Scientist: The target is a lipocalin-like domain-containing protein from a Myxococcales bacterium: MRIVSILFAFTLLTACASEHESLQGTWSTNFDTEETITEDAWGANTIDQWDASTNTVIVRTPDDAEWSPGTYSKIIYTDPVEESFYYCIAAFGKETAEAALNEEVSVDDSDPDNAGCGDFAWTKMTLK

The starting binder is a nanobody, numbered sequentially along its chain: QVQLQESGGGLVQPGGSLRLSCAASGSKVIILAMGWYRQAPGKQREQVATINLNGTEKYADSVKGRFTISRDNAKNTVYLQMNSLKPEDTAVYYCNALWLVPAFSTQNSWGQGTQVTVSS

Here is the predicted structure of the unmutated complex.
Amino acid sequence: MRIVSILFAFTLLTACASEHESLQGTWSTNFDTEETITEDAWGANTIDQWDASTNTVIVRTPDDAEWSPGTYSKIIYTDPVEESFYYCIAAFGKETAEAALNEEVSVDDSDPDNAGCGDFAWTKMTLK
Amino acid sequence: QVQLQESGGGLVQPGGSLRLSCAASGSKVIILAMGWYRQAPGKQREQVATINLNGTEKYADSVKGRFTISRDNAKNTVYLQMNSLKPEDTAVYYCNALWLVPAFSTQNSWGQGTQVTVSS
């Protein structure tokens, strides 16, 4: 068993539960909505890739969606604390997963109630 | 929340031109589309022109070739250049913004409207 810092210790264990599994569930948001994260989905979007080492998720909007069908978005999330976490839509509606991943946005999670998600608001997720 | 302020309406003679402006302000959100709708007395509100995040424009058939929508992303402002105006264009013109609520859902915000009157 390798002992790493609590921030890295269990993301380095191969077969161990991912942070993806730890965020699965149904969450209330600070915009009075409900959003469910599963193995395959983040809300209505499908999960294309999840990089827990950078707290980054790439999602794809379904081909039949009313808005931005078939496009990719980048989500940056905070580590959960007491059944809450925040996420930032750091790139929206890109033609490819690579374009979404490579979108340069300065994300600062030090005060997510007020700032740090570029020109957009953070979403606060509170476990139901 | 997104707040919208229209300007540029007024009285104009047939064949004249007006340019409407709509500035969006308020909370940090992703604006997916902005556009113009109009409502004449006794009629339903109808789409006039829209422009989405990637620059795609849509126009009502009745205004194609006469009206041009444009957007200044740095100012979150949309414009409607209205040329060759006809009495049938007389209406209250409303700005609309469609914006992304977290959880990838949408809401509309509407301006208060600006009157355009085309008459001799």
């Amino acid at each position: 068993m390798r002992i790493v810092s609590i921030l890295f210790a269990f993301t380095l264990l191969t077969a161990c539960a991912s942070e993806h599994e730890s965020l699965q569930g149904t969450w209330s948001t600070n915009f009075d909505t409900e959003e469910t994260i599963t193995e395959d989905a983040w809300g209505a979007n499908t999960i294309d890739q999840w990089d827990a080492s950078t707290n980054t998720v790439i999602v794809r909007t379904p081909d039949d969606a009313e808005w931005s069908p078939g496009t990719y978005s980048k989500i940056i999330y905070t580590d959960p604390v007491e059944e809450s976490f925040y996420y930032c839509i750091a790139a929206f509606g890109k033609e490819t997963a690579e374009a979404a991943l490579n979108e340069e946005v300065s994300v600062d999670d030090s005060d997510p109630d007020n700032a740090g998600c570029g020109d957009f608001a953070w979403t606060k997720m509170t476990l139901k | 929340q997104v707040q919208l302020q229209e300007s540029g309406g007024g009285l104009v003679q047939p064949g004249g031109s007006l340019r409407l402006s709509c500035a969006a302000s308020g909370s940090k959100v992703i604006i997916l589309a902005m556009g113009w709708y109009r409502q004449a007395p006794g009629k339903q509100r109808e789409q006039v022109a829209t422009i989405n995040l990637n620059g795609t424009e849509k126009y009502a058939d009745s205004v194609k070739g006469r009206f041009t929508i444009s957007r200044d992303n740095a100012k979150n402002t949309v414009y409607l250049q209205m040329n060759s105006l006809k009495p049938e264009d007389t209406a209250v013109y409303y700005c609309n913004a469609l914006w992304l609520v977290p959880a990838f859902s949408t809401q509309n915000s509407w301006g208060q409207g600006t009157q355009v009157t085309v008459s001799s």

How does it sit?

Colleague: Every structure and binding effect here is computed, not measured. In CDR1, Ile30 lies against the target's Phe92 and Phe120, Leu32 against Trp67 and Phe92, and Ala33 against Trp67. Lys28 meets target Asp119 and hydrogen-bonds to the Gly118 backbone. In CDR3, Leu98 touches the target's Trp67, Leu100 its Phe92, and Val101 and Pro102 its Phe31. The binder's Phe104 rests on the strand residues Ser73, Ile75 and Ile89.

Scientist: Substitutions are in the binder, each round judged against the best design so far, the parent. What does Val101Thr do, where valine touches target Phe31?

Colleague: Predicted affinity falls, and no reliable pose emerges. Threonine keeps the shape but trades a methyl for a hydroxyl, which may suit that aromatic contact less well.

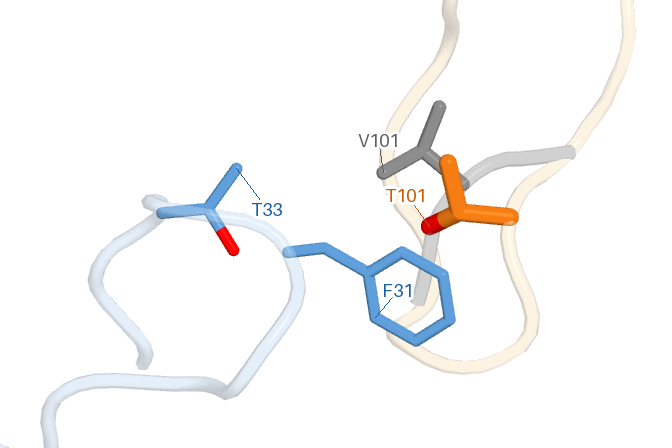
Val101Thr near target Phe31 and Thr33, with the old side chain gray, the new one orange and target residues blue. The close-ups each come from a single predicted structure, whose polar contacts are dashed; a bond that most other predictions lack is treated as absent in the text.

Scientist: Next is Leu98Trp + Pro102Ser + Phe104Tyr. Leu98 contacts the target's Trp67, Pro102 its Phe31, and Phe104 its Ser73, Ile75 and Ile89.

Colleague: This variant is predicted to bind more weakly, and its placement is uncertain. Added bulk, a looser loop or a buried hydroxyl could each be responsible.

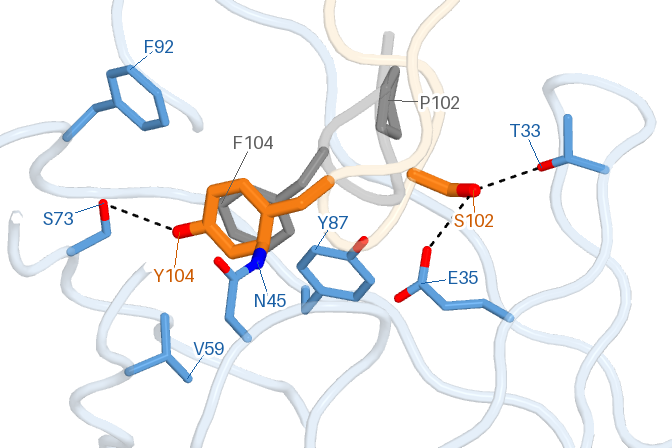
Phe104Tyr and Pro102Ser, with target residues including Val59, Ser73 and Tyr87.

Scientist: What about Ala33Asp + Leu98Ala + Ala103Thr? Ala33 and Leu98 both meet target Trp67, while Ala103 only grazes the target's Thr33, Glu35 and Tyr87.

Colleague: Predicted affinity rises, and this becomes the parent. Asp33 and Ala98 still touch Trp67, and Thr103 now nestles against the target's Thr29, Phe31 and Thr123, though binder Ile30 loses Phe92. Threonine may fill space that alanine leaves empty, but this round cannot apportion the credit.

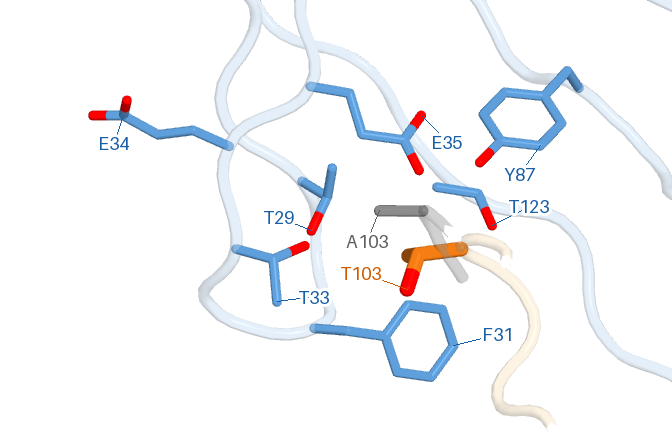
Ala103Thr among target residues including Thr29, Phe31 and Thr123.

Scientist: In CDR3, Thr106 now lies against target Trp67. How does Thr106Leu fare?

Colleague: It comes out behind in the prediction, with no dependable pose. Leucine ordinarily suits an aromatic face, but it may be the wrong shape for this spot.

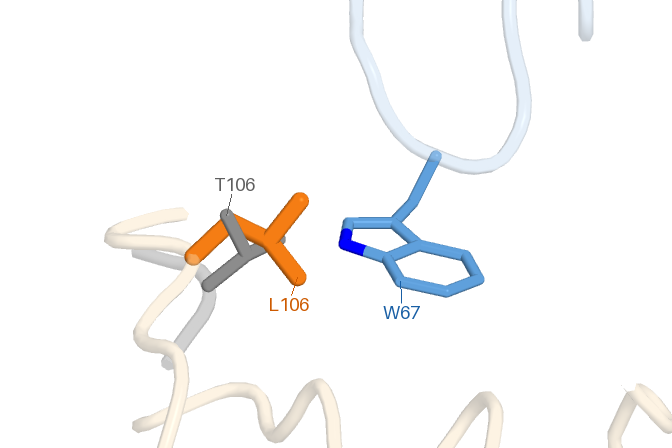
Thr106Leu beside target Trp67.

Scientist: Then Ile30Leu + Val101Thr. In this parent, Ile30 touches target Phe120, and Val101 just brushes Ile89 and Phe120.

Colleague: The pair is predicted to bind more tightly and is carried forward. Leu30 reaches both Phe92 and Phe120, while Thr101 stays marginal. Leucine's different branching plausibly helps, though neither substitution is isolated here. Val101Thr alone is unfavorable in the starting design, where valine meets Phe31, so context may matter.

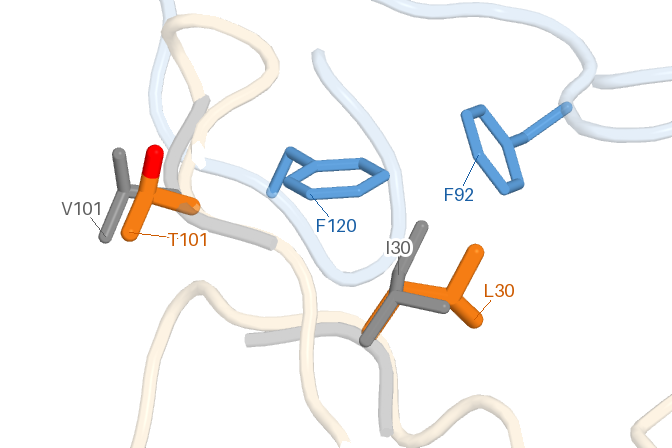
Ile30Leu and Val101Thr with target Phe92 and Phe120.

Scientist: Leu100 sits against those same two target rings. What happens with Leu100Lys?

Colleague: Predicted affinity drops sharply, and the model finds no convincing pose. Burying a charge among phenylalanines probably costs hydration that the site cannot repay.

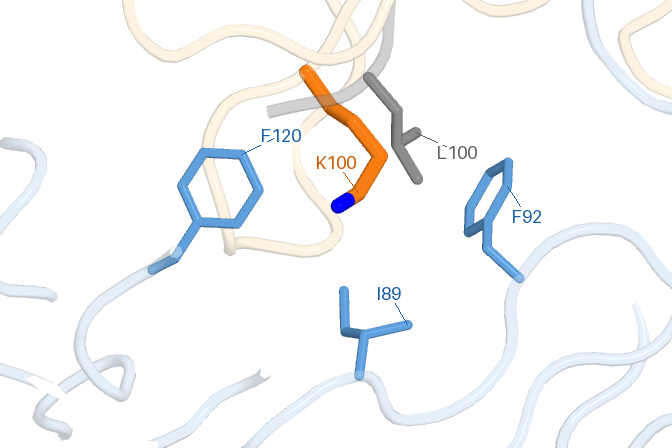
Leu100Lys with target Ile89, Phe92 and Phe120.

Scientist: And Thr101Ile, where threonine skims the target's Ile89 and Phe120?

Colleague: That is predicted to diminish binding. Isoleucine only brushes Ile89, although binder Thr103 picks up target Thr29. The larger hydrophobic group finds no extra packing, but the contacts don't really explain the loss.

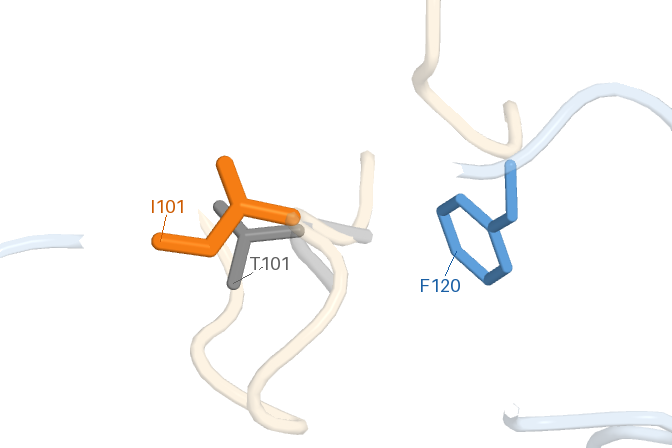
Thr101Ile near target Phe120.

Scientist: Thr106Leu comes up on the current parent, with threonine still against target Trp67. What is the result?

Colleague: Predicted affinity decreases again. This time leucine can be seen touching Trp67, so contact alone is not enough. Both backgrounds suggest that threonine's smaller size or its hydroxyl fits better.

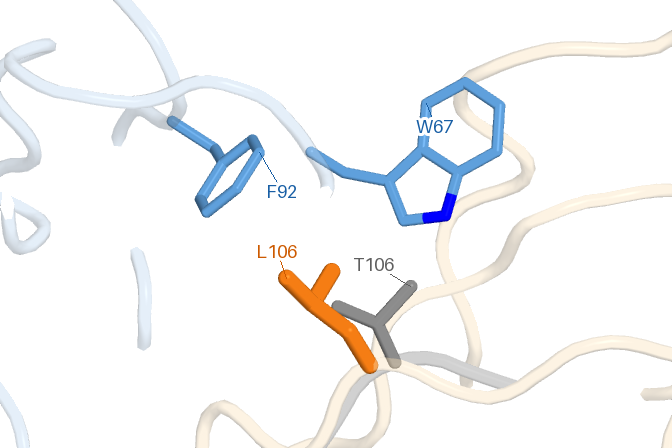
Thr106Leu with target Trp67 and Phe92.

Scientist: In CDR2, Leu53 makes only glancing contact with target Phe92. What does Leu53Asp do?

Colleague: Predicted affinity is essentially unchanged, and the parent stays. Aspartate makes no lasting contact with the target. Leucine probably contributes little, and a short charged group can remain in water.

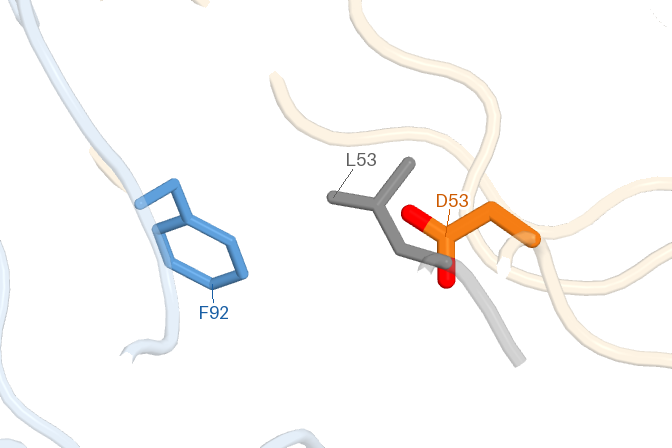
Leu53Asp near target Phe92.

Scientist: Back in CDR1, Asp33 rests against target Trp67. How about Asp33Arg?

Colleague: It is predicted to bind much more weakly. Arginine still touches Trp67, and binder Leu32 gains that contact too. But Lys28 loses target Ala121 and a backbone hydrogen bond with Asp119, packing against Asp119 instead, and Pro102 loses Phe120. The long, positive side chain may shift how both loops sit.

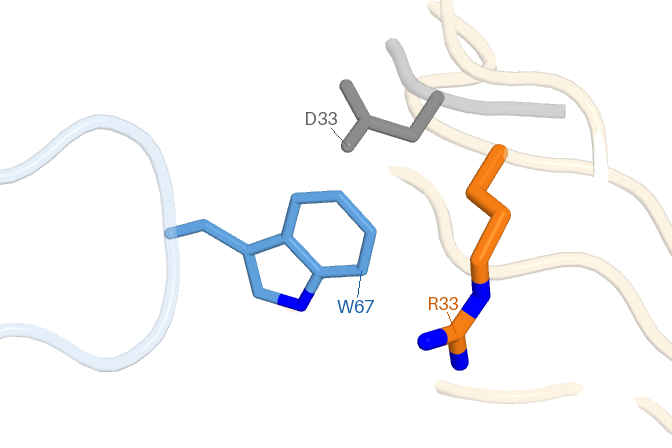
Asp33Arg beside target Trp67.

Scientist: And Asp33Ala, restoring the starting residue at that Trp67 contact?

Colleague: Predicted affinity falls steeply, leaving no trustworthy pose. This isolates Asp33 as important in the current parent. Since both alanine and arginine do poorly, the short carboxylate itself seems to matter, though packing on tryptophan doesn't explain why.

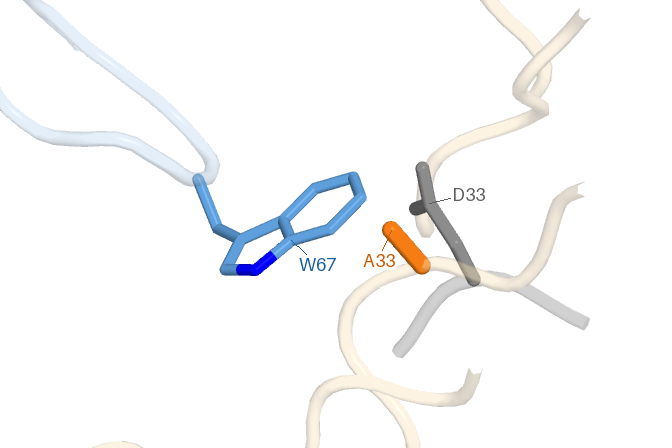
Asp33Ala beside target Trp67.

Scientist: Gln107 in CDR3 has no persistent contact with the target. What comes of Gln107His?

Colleague: It comes out ahead in the prediction and is the new parent. Histidine makes no steady contact either, but the Pro102 backbone gains a hydrogen bond to target Tyr87. The effect may be indirect, through the shape of CDR3.

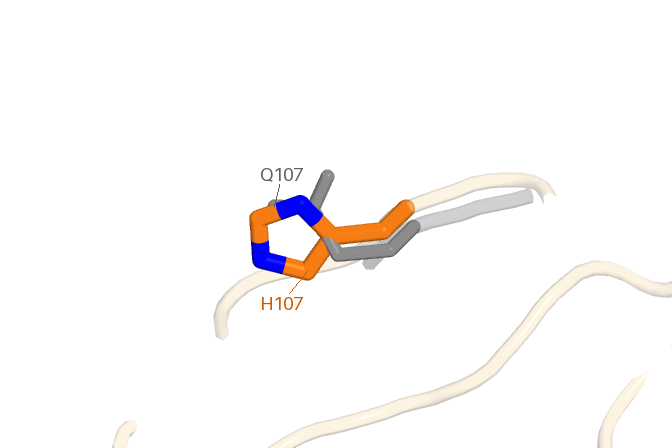
Gln107His, with no target residue close enough to be drawn.

Scientist: Now Lys28Asn, where lysine lies along the target's Phe120 and Ala121?

Colleague: That is predicted to boost binding, and it is kept. Asn28 hydrogen-bonds to the Ala121 backbone, while the bond from Pro102 to Tyr87 disappears. A short amide may engage this loop's backbone with less loss of flexibility than lysine would.

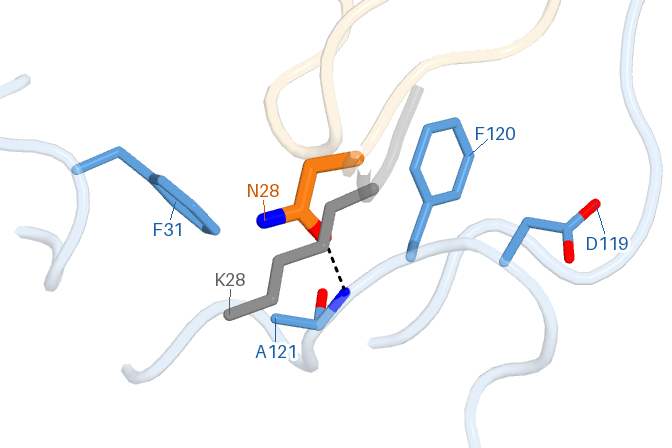
Lys28Asn with target Phe31, Asp119, Phe120 and Ala121.

Scientist: Take Leu32Met + Thr101Ser + Thr106His. Leu32 touches target Phe92, Thr101 grazes Ile89 and Phe120, and Thr106 meets Trp67.

Colleague: The trio comes out far behind in the prediction. Yet Met32 keeps Phe92, His106 keeps Trp67, and Ser101 still brushes Ile89, so the contacts give little explanation. A larger residue at 106 would echo the leucine results, but any of the three could be responsible.

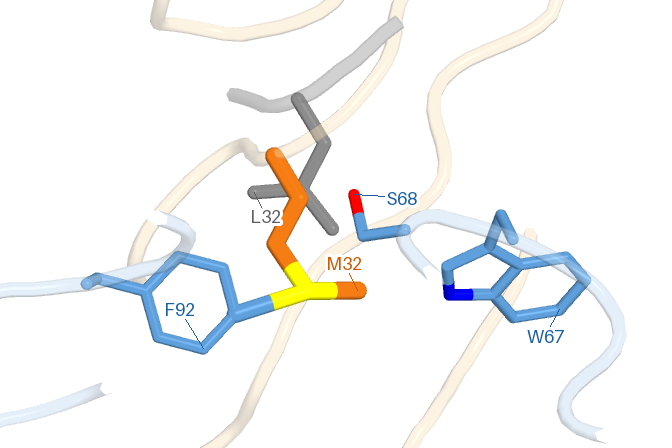
Leu32Met with target Trp67, Ser68 and Phe92.

Scientist: What about Leu53Tyr, at that light contact with target Phe92?

Colleague: Predicted affinity decreases greatly, even though tyrosine now packs against Phe92. With aspartate tolerated here, bulk is the likelier problem. The ring may crowd a target residue that binder Leu30, Leu32 and Leu100 already use.

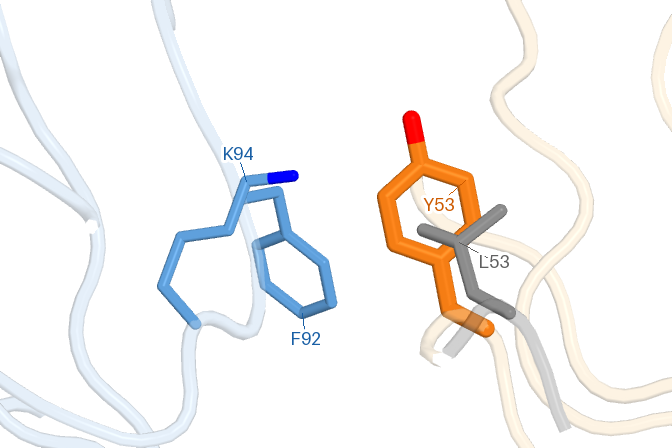
Leu53Tyr with target Phe92 and Lys94.

Scientist: Pro102 touches the target's Phe31 and Phe120, and its backbone hydrogen-bonds to Thr123. How does Pro102Gly do?

Colleague: It is predicted to bind more weakly. Glycine keeps the hydrogen bond but loses both ring contacts. Binder Leu30 and Leu100 also lose Phe120, and Asn28 loses its bond to Ala121. New contacts from Asn54 to target Glu95 and Thr103 to target Thr29 don't compensate. Proline probably supplies both packing and a stiffer loop.

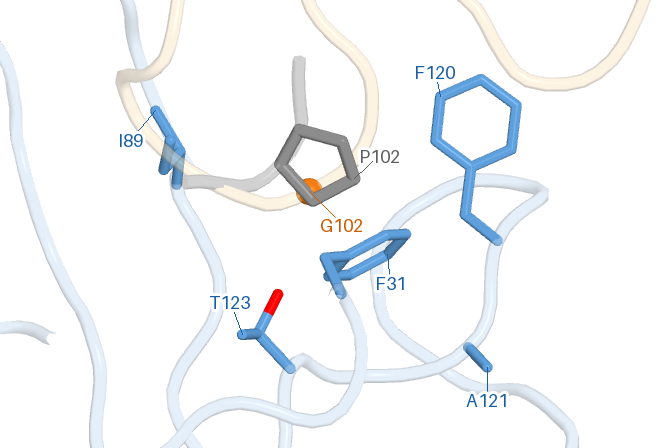
Pro102Gly with target Phe31, Ile89, Phe120, Ala121 and Thr123.

Scientist: Consider Leu30Trp + Leu100Tyr. Both leucines contact the target's Phe92 and Phe120, and Leu100 also reaches Ile89.

Colleague: Predicted affinity plunges, and no pose is credible. Two large rings may overfill the space the leucines share, though either alone might be the cause.

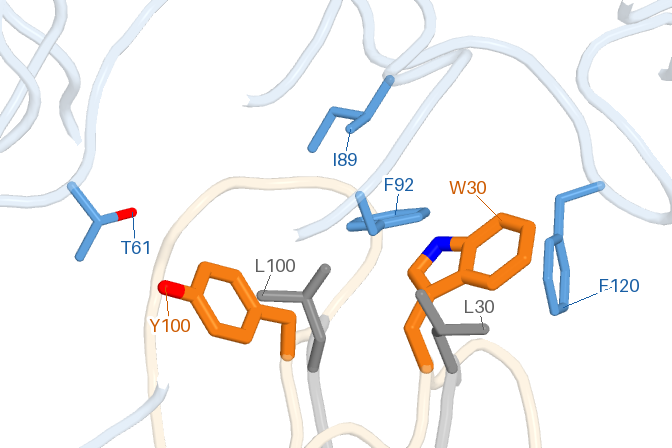
Leu100Tyr and Leu30Trp with target Thr61, Ile89, Phe92 and Phe120.

Scientist: And Asp33Glu + Leu100Asp + Thr103Val? Asp33 meets the target's Trp67, Leu100 its Ile89, Phe92 and Phe120, and Thr103 its Phe31 and Thr123.

Colleague: This is predicted to bind far more weakly, with no settled placement. A charge at 100 is a natural suspect, given the lysine result, but the other two substitutions cannot be judged separately.

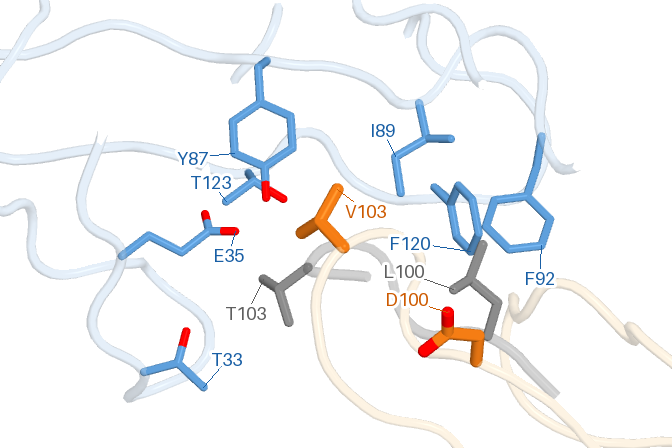
Thr103Val and Leu100Asp, laid onto the parent's pose, with target residues including Ile89, Phe92, Phe120 and Thr123.

Scientist: Which design is best overall?

Colleague: The one carrying Lys28Asn + Ile30Leu + Ala33Asp + Leu98Ala + Val101Thr + Ala103Thr + Gln107His: QVQLQESGGGLVQPGGSLRLSCAASGSNVLILDMGWYRQAPGKQREQVATINLNGTEKYADSVKGRFTISRDNAKNTVYLQMNSLKPEDTAVYYCNAAWLTPTFSTHNSWGQGTQVTVSS

It is predicted to bind much more tightly than the starting design, and its interface is modelled with confidence.

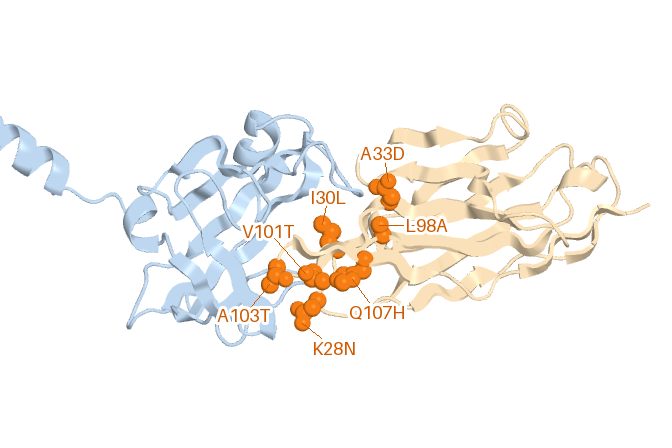
The final complex, with the target pale blue, the binder pale orange and side chains that differ from the start as orange spheres.

Scientist: So what does this target want from a binder?

Colleague: The predictions favor medium-sized hydrophobic side chains around the target's Phe92 and Phe120, with Leu30 and Leu100 touching both and Leu32 touching Phe92. Binder Phe104, never changed alone, covers the target's Val59, Ile75, Tyr87, Ile89 and Phe92. Pro102 and Thr103 engage its Phe31 and Thr123, with proline preferred to glycine.

Around target Trp67, they favor compact residues, especially Asp33 and Thr106, accompanied by Ala98 and Asn108. At the edges, the binder's Asn28 and Asn54 offer amides to the backbones of target Ala121 and Gly93. Threonine is preferred to isoleucine at 101, and histidine to glutamine at 107, despite little or no direct contact.

They disfavor a charge at 100, alanine in place of Asp33, and bulkier residues such as arginine at 33, tyrosine at 53 or leucine at 106. Large rings at 30 and 100 together also fare badly, so a close fit appears to count for more than added hydrophobic surface.